# Reshaping a nanobody against an AbrB/MazE/SpoVT family protein

The starting design is a 112-residue nanobody set against the strands and adjoining loops of its target, an AbrB/MazE/SpoVT family DNA-binding domain-containing protein from the TACK group of archaea. Every structure and outcome here is a computational prediction, with no measurement behind it.

Target: MSTDYKYAIPVRTTDKRIKIPKEIKEQLKELRLYSRVKKMKSDVVDCPVKGKEVPFFECFLCKNFIRRVRGVVYCRGEEL

Starting nanobody: EVQLVESGGGLVQAGGSLRLSCVASGIIDSDGGMAWYRQPPGNERDWVATIIEGNPFYADSVKGRFTVSRDNAKNTLYLQMNSLEPEDTATYYCWDNENRIWGQGTLVTVSS

Here is the predicted structure of the unmutated complex.
């Protein structure tokens, strides 16, 4: 199963800060990732699966998320 | 500071080919990600292709027709576009991931 990466999409910055929904915030805190993700509230990804721009924290918790390397998100690309 | 300048756009008939270039005027990390986006007239900017650590990735709509490549000696990102369709009509933008900068864009018009 070595074909995990279908997409590699740059993380872009928008000029507005996106509020993290409460349930996502608590999920990130359980993973001890909230303080890191909190600094990325202006980060967005042009999601090819959803066909729209999504906030990075949504992408980070998506089942398709593999990793973020050098500002690029590696994505499985499976239907949601 | 680093600037990106795209070129190679123009008018082409459906089924034709174009090669876009994006020349960087500064230091770019050779392993860093660079990407092509496009903005069709009256629509939002769409991701087209990324090359990172020498590996290319494509949006489904262009896979098999477009090839992204990079010549680090020339600080240039390329997009080879084959089998062009009218739906490929857009302004094409270069993006450098490390510096978080866009080029100014180059217009591609595909006529039927």
């Amino acid at each position: 199963m070595s074909t995990d990466y279908k997409y590699a999409i740059p993380v872009r910055t928008t000029d507005k800060r996106i509020k993290i929904p409460k349930e996502i915030k608590e999920q990130l805190k359980e993973l001890r990732l909230y303080s890191r993700v909190k600094k990325m509230k202006s980060d967005v990804v042009d999601c090819p699966v959803k066909g729209k721009e999504v906030p990075f924290f949504e992408c980070f918790l998506c089942k398709n998320f593999i990793r973020r390397v050098r500002g690029v998100v590696y994505c499985r690309g499976e239907e949601l | 500071e680093v600037q990106l300048v795209e070129s190679g756009g123009g008018l082409v008939q459906a089924g034709g080919s174009l090669r876009l270039s994006c020349v960087a005027s500064g230091i770019i990390d050779s392993d860093g990600g660079m990407a092509w986006y496009r903005q069709p007239p009256g629509n939002e900017r769409d991701w087209v292709a990324t090359i990172i650590e020498g590996n290319p990735f494509y949006a489904d709509s262009v896979k098999g027709r477009f090839t992204v490549s990079r010549d680090n000696a020339k600080n240039t990102l390329y997009l080879q576009m084959n089998s062009l369709e009218p739906e490929d009509t857009a302004t094409y933008y270069c993006w450098d991931n490390e510096n978080r900068i866009w080029g100014q864009g180059t217009l591609v018009t595909v006529s039927s």

Residues are numbered sequentially along each chain, not by an antibody scheme. From the nanobody's framework, Trp47 and Asp60 meet target Tyr7, while Tyr37 and Trp102 meet target Arg12. CDR1 forms a salt bridge with target Arg70, CDR2 lies along target Tyr5, Tyr7 and Ala8, and CDR3 reaches target Pro10, Arg12 and Thr13. Each candidate alters the working design, the best nanobody so far.

## 1. Asn97Gly

In CDR3, Asn97 hydrogen-bonds to the backbone of target Arg70. With glycine there, the candidate scores above the start and becomes the working design. Gly97 makes no lasting contact, but others shift: binder Asp31 now meets target Arg70, and binder Ile52 meets target Tyr74. A more flexible loop may let the interface resettle.

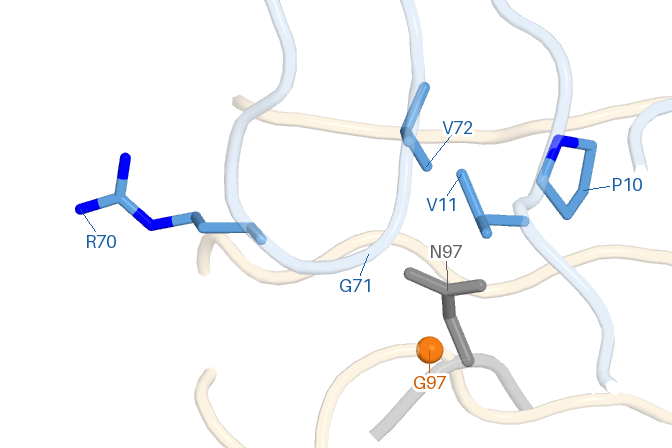
Asn97Gly near target Pro10, Arg70 and Gly71, with the old side chain gray, the new residue orange and the target blue. The close-ups each come from a single predicted structure, whose polar contacts are dashed; the text follows the consensus of the predictions, so the two can differ.

## 2. Gly33Ala + Arg100Gln

Gly33 in CDR1 grazes target Arg70 and Val72. Arg100 in CDR3 hydrogen-bonds to target Thr13 and pairs with target Asp43, but also sits near the positive charge of target Arg68.

The pair scores above the working design, and both replacements are kept. Ala33 makes the same light contacts, while Gln100 hydrogen-bonds to the backbone of target Val11 and Thr13. A neutral amide may suit that backbone while avoiding repulsion, though neither replacement is tested alone.

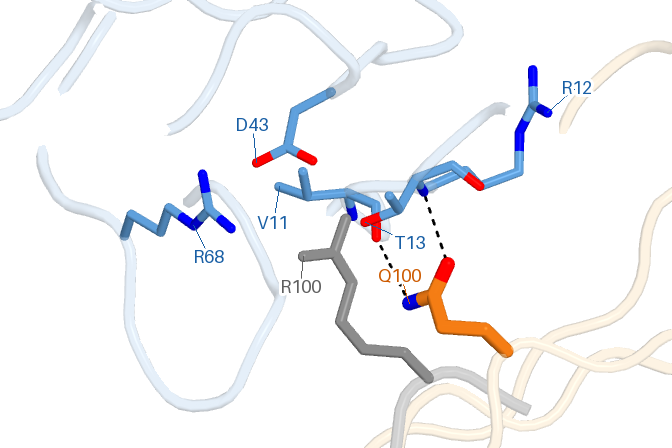
Arg100Gln among target Val11, Thr13, Asp43 and Arg68.

## 3. Phe57Leu

The ring of Phe57 in CDR2 rests against target Tyr5, Tyr7, Ala8 and Tyr74. Leucine scores far below the working design, and the nanobody can no longer be placed reliably. Although still hydrophobic, leucine probably cannot match a broad, flat ring among these tyrosines.

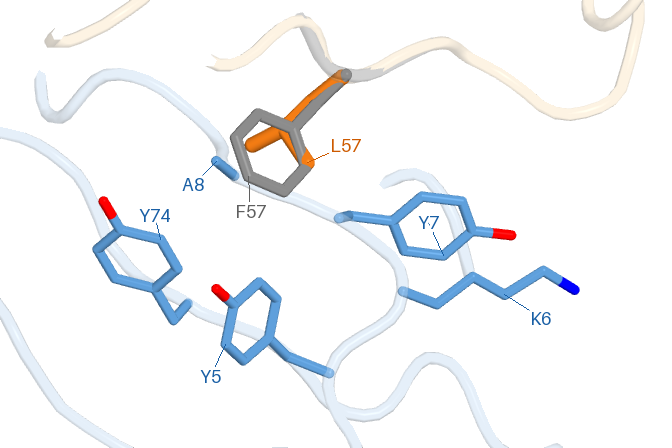
Phe57Leu laid onto the earlier pose, beside target Tyr5, Tyr7 and Tyr74.

## 4. Phe57Leu + Tyr58Phe

This candidate changes Phe57, amid the target's tyrosines, and removes the hydroxyl from neighboring Tyr58, which brushes target Tyr7. It scores far below the working design, with no dependable placement. Leu57 alone could account for that.

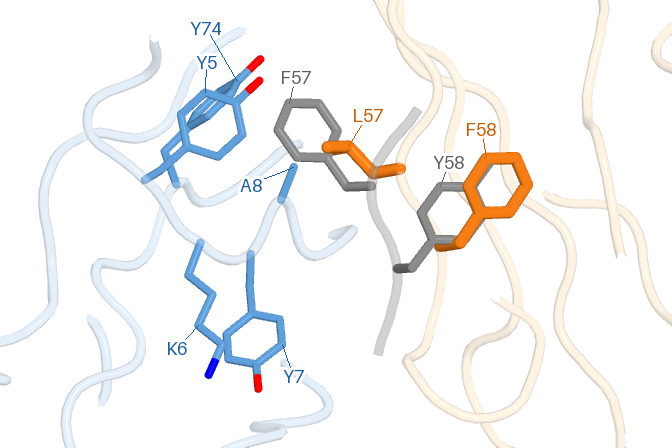
Phe57Leu + Tyr58Phe beside target Tyr5, Tyr7 and Tyr74.

## 5. Ile52Leu + Phe57Leu

Ile52 in CDR2 leans on target Val72, and Phe57 on the target's tyrosines. Making both leucine gives a candidate that scores far below the working design and has no clear binding mode. The loss of the ring probably masks any effect of Leu52.

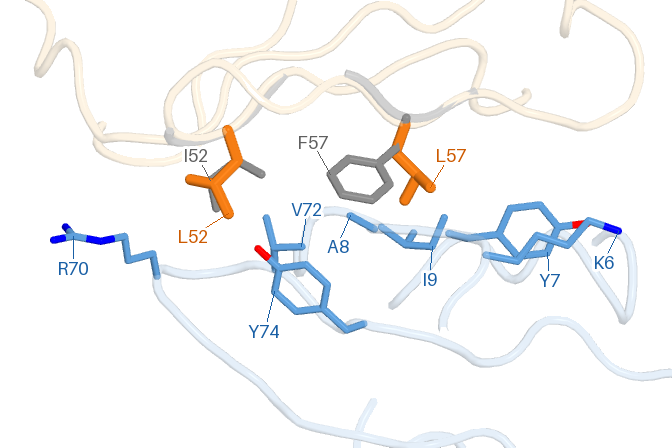
Ile52Leu + Phe57Leu laid onto the earlier pose, near target Tyr7, Val72 and Tyr74.

## 6. Glu53Leu

Glu53 in CDR2 lies against target Arg70 and forms a salt bridge with it. The replacement scores far below the working design, leaving the pose uncertain. Leucine cannot pair with a positive charge, which suggests that the salt bridge matters.

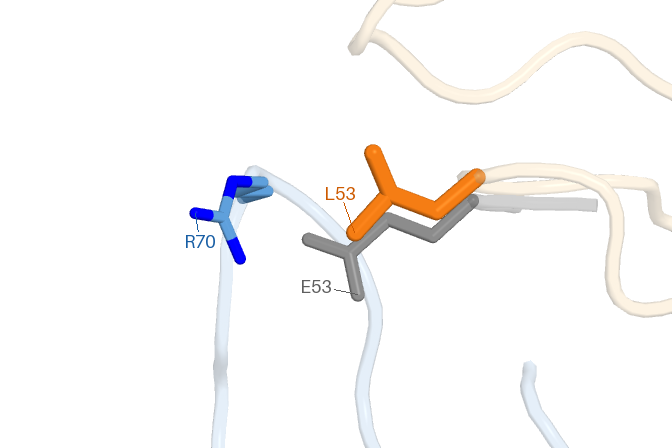
Glu53Leu next to target Arg70.

## 7. Phe57Leu + Tyr58Ser

Two binder rings go at once: Phe57 from the target's tyrosine patch, and Tyr58 from the edge of target Tyr7. The result scores far below the working design, and no reliable complex emerges. Since Leu57 does the same alone, serine's effect is unknown.

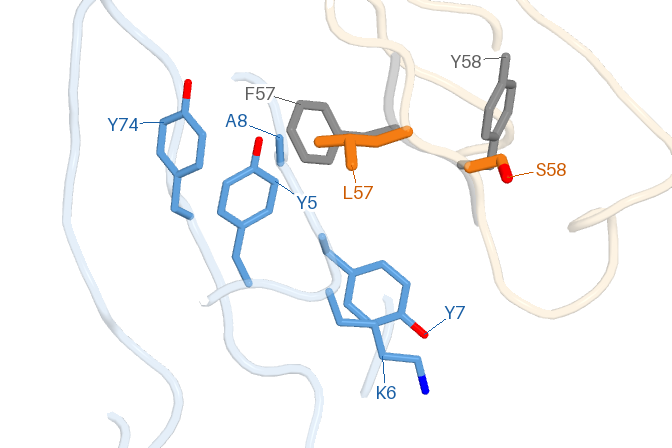
Phe57Leu + Tyr58Ser near target Tyr5, Tyr7 and Tyr74.

## 8. Ile52Ser + Phe57Leu + Tyr58Phe

A small polar residue replaces Ile52 beside target Val72, along with changes to both binder rings near target Tyr7. This combination scores far below the working design and lacks a trustworthy pose. Serine may cost a hydrophobic contact, but Leu57 is again explanation enough.

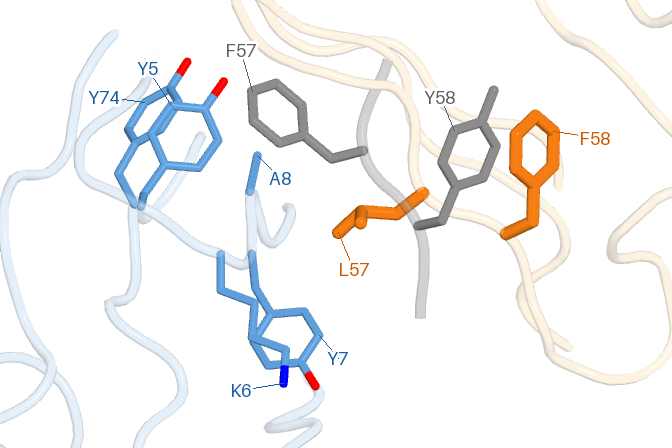
Phe57Leu + Tyr58Phe with target Tyr5, Tyr7, Ala8 and Tyr74.

## 9. Asn55Lys

Asn55 in CDR2 has no consistent contact with the target. Lysine scores above the working design and is carried forward. It just reaches target Tyr5, while binder Tyr37 loses a hydrogen bond to target Asp46. These contacts do not explain the gain.

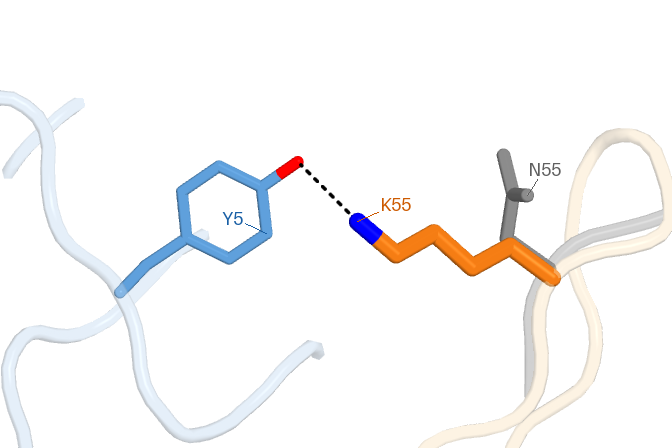
Asn55Lys beside target Tyr5.

## 10. Gly32Tyr + Ala35Val

Both replacements add bulk to CDR1, where Gly32 skims target Arg70 and Ala35 sits against target Pro10. Together they score far below the working design, with the placement unresolved. Valine may crowd the proline, or the loop may need glycine's flexibility.

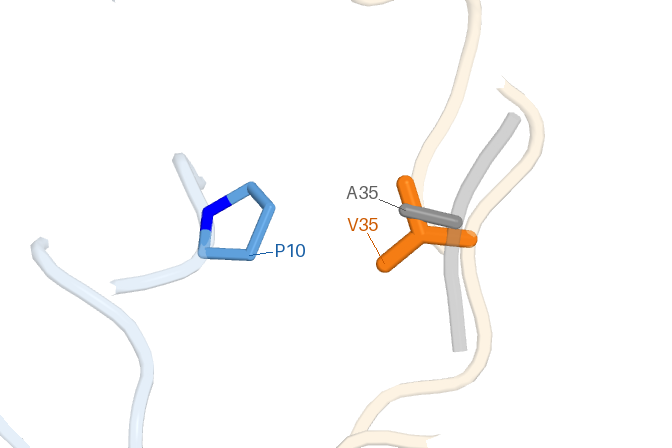
Ala35Val next to target Pro10.

## 11. Lys55Asn + Tyr58Ala + Gln100Arg

Binder Lys55 and Tyr58 lightly touch target Tyr5 and Tyr7, respectively, and binder Gln100 bonds to the backbone of target Val11 and Thr13. The candidate scores far below the working design and cannot be positioned with confidence. Asn55 and Arg100 were tolerated earlier, so suspicion falls on Ala58, though it is not isolated.

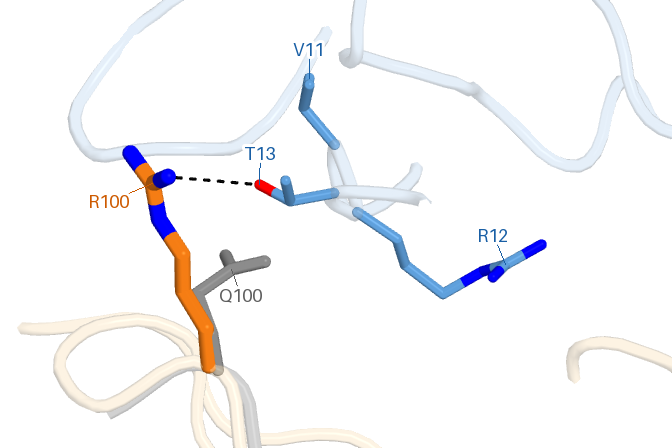
Gln100Arg beside target Val11, Arg12 and Thr13.

## 12. Ile52Val + Lys55Arg + Gly97Asn

On the binder, Ile52 contacts target Val72, Lys55 grazes target Tyr5, and Gly97 has no regular partner. The trio scores above the working design and takes its place.

Val52 lightly contacts target Val72 and Tyr74. Arg55 lies against target Tyr5 and hydrogen-bonds to it. The restored Asn97 now meets target Pro10 and bonds to the target backbone at Gly71 instead of Arg70. This different seating may be why asparagine fits here despite candidate 1, but no single replacement can take the credit.

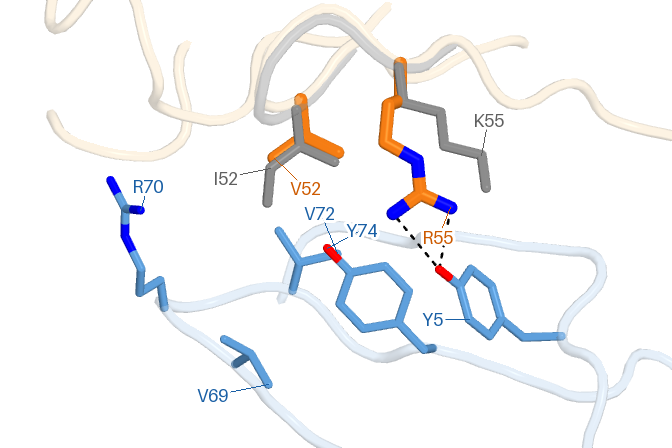
Ile52Val + Lys55Arg near target Tyr5, Val72 and Tyr74.

## 13. Ala33Leu + Thr50Ala

Ala33 in CDR1 brushes target Val72, and Thr50 in CDR2 hydrogen-bonds to the backbone of target Ala8. With both replaced, the nanobody scores far below the working design and has no convincing pose. Alanine cannot make threonine's side-chain bond, and leucine may be too large; either could be responsible.

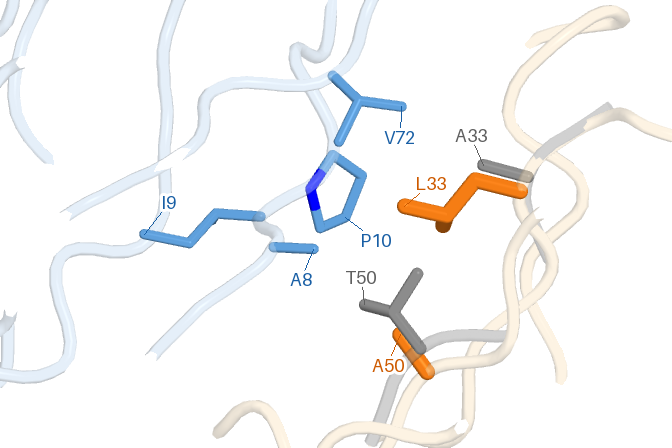
Ala33Leu + Thr50Ala near target Ala8, Pro10 and Val72.

## 14. Glu53Tyr + Asn97Trp + Gln100Tyr

Aromatic rings replace three polar binder residues: Glu53, paired with target Arg70, and Asn97 and Gln100, both bonded to the target backbone. The candidate scores far below the working design, and its placement is uncertain. Lost polar contacts and added bulk are both plausible causes.

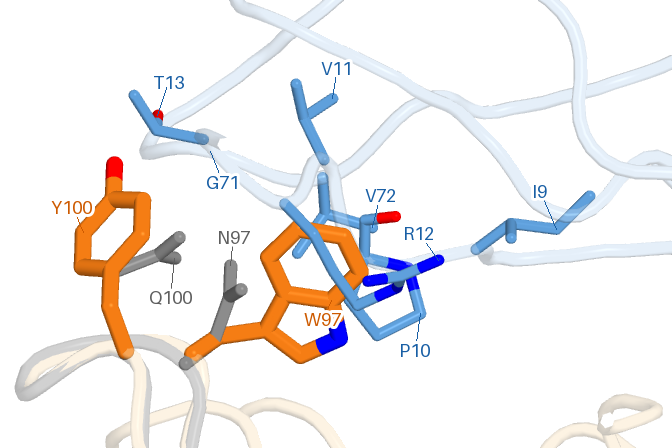
Asn97Trp + Gln100Tyr laid onto the earlier pose, near target Pro10, Val11, Thr13 and Gly71.

## 15. Arg55Asn

Binder Arg55 rests on target Tyr5 and hydrogen-bonds to it. Asparagine scores about level with the working design, which keeps its arginine. Asn55 makes no persistent contact, so that interaction appears dispensable here. The gain in candidate 12 therefore more likely involves position 52, position 97 or both.

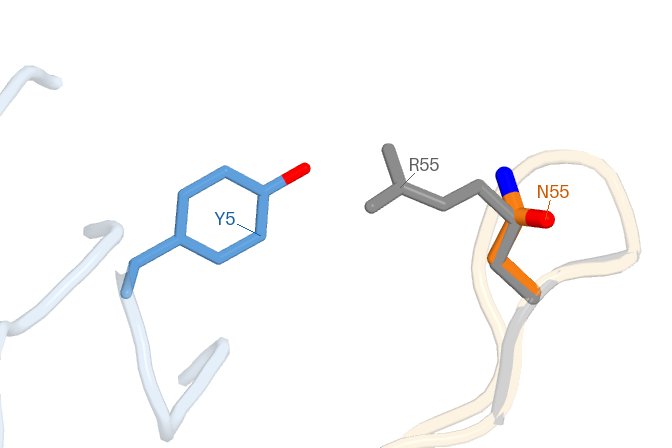
Arg55Asn beside target Tyr5.

## 16. Arg55Asn + Tyr58Pro + Asn97Ser

In the nanobody, Arg55 engages target Tyr5, Tyr58 skims target Tyr7, and Asn97 contacts target Pro10 and Gly71. This candidate scores below the working design and is set aside.

Asn55 has no stable partner, Pro58 still skims target Tyr7, and binder Thr50 gains packing against target Ala8. The shorter Ser97 only grazes target Pro10 and Gly71, without the hydrogen bond. Because Arg55Asn alone changes little, the likely cause is that lost bond, proline's backbone constraint, or both.

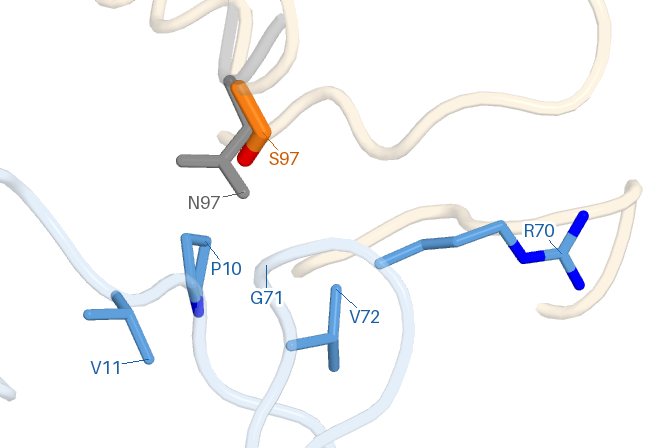
Asn97Ser near target Pro10 and Gly71.

## The final design and what the target favors

Candidate 12 is the best overall, scoring far above the start with a confidently predicted interface. Its net replacements are Gly33Ala + Ile52Val + Asn55Arg + Arg100Gln.

Final nanobody: EVQLVESGGGLVQAGGSLRLSCVASGIIDSDGAMAWYRQPPGNERDWVATIVEGRPFYADSVKGRFTVSRDNAKNTLYLQMNSLEPEDTATYYCWDNENQIWGQGTLVTVSS

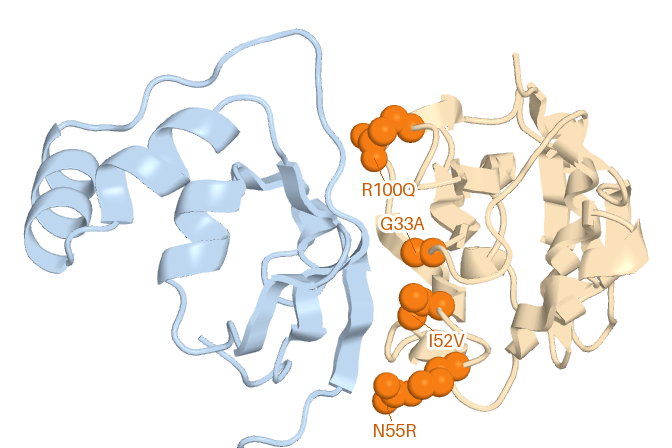
The final complex, with the target pale blue, the binder pale orange and side chains that differ from the start as orange spheres.

The predictions most clearly favor an aromatic ring at binder position 57, against the target's tyrosines, and an acidic side chain at 53, facing target Arg70. Leucine alone at either site has a large predicted cost. Binder Tyr37, Trp47, Asp60, Trp95 and Trp102 carry much of the remaining modelled interface, though none is varied.

With less certainty, combined replacements favor neutral polar side chains that bond to the target backbone: binder Thr50, Asn97 and Gln100. They also favor small residues at binder positions 32, 33 and 35, valine or isoleucine at 52, and keeping Tyr58. The benefit of a positive charge at 55, or of glycine at 97, appears to depend on the rest of the design. The predictions argue against giving up the ring or the salt bridge, and more tentatively against putting bulky side chains at the small CDR1 sites or the polar CDR3 sites.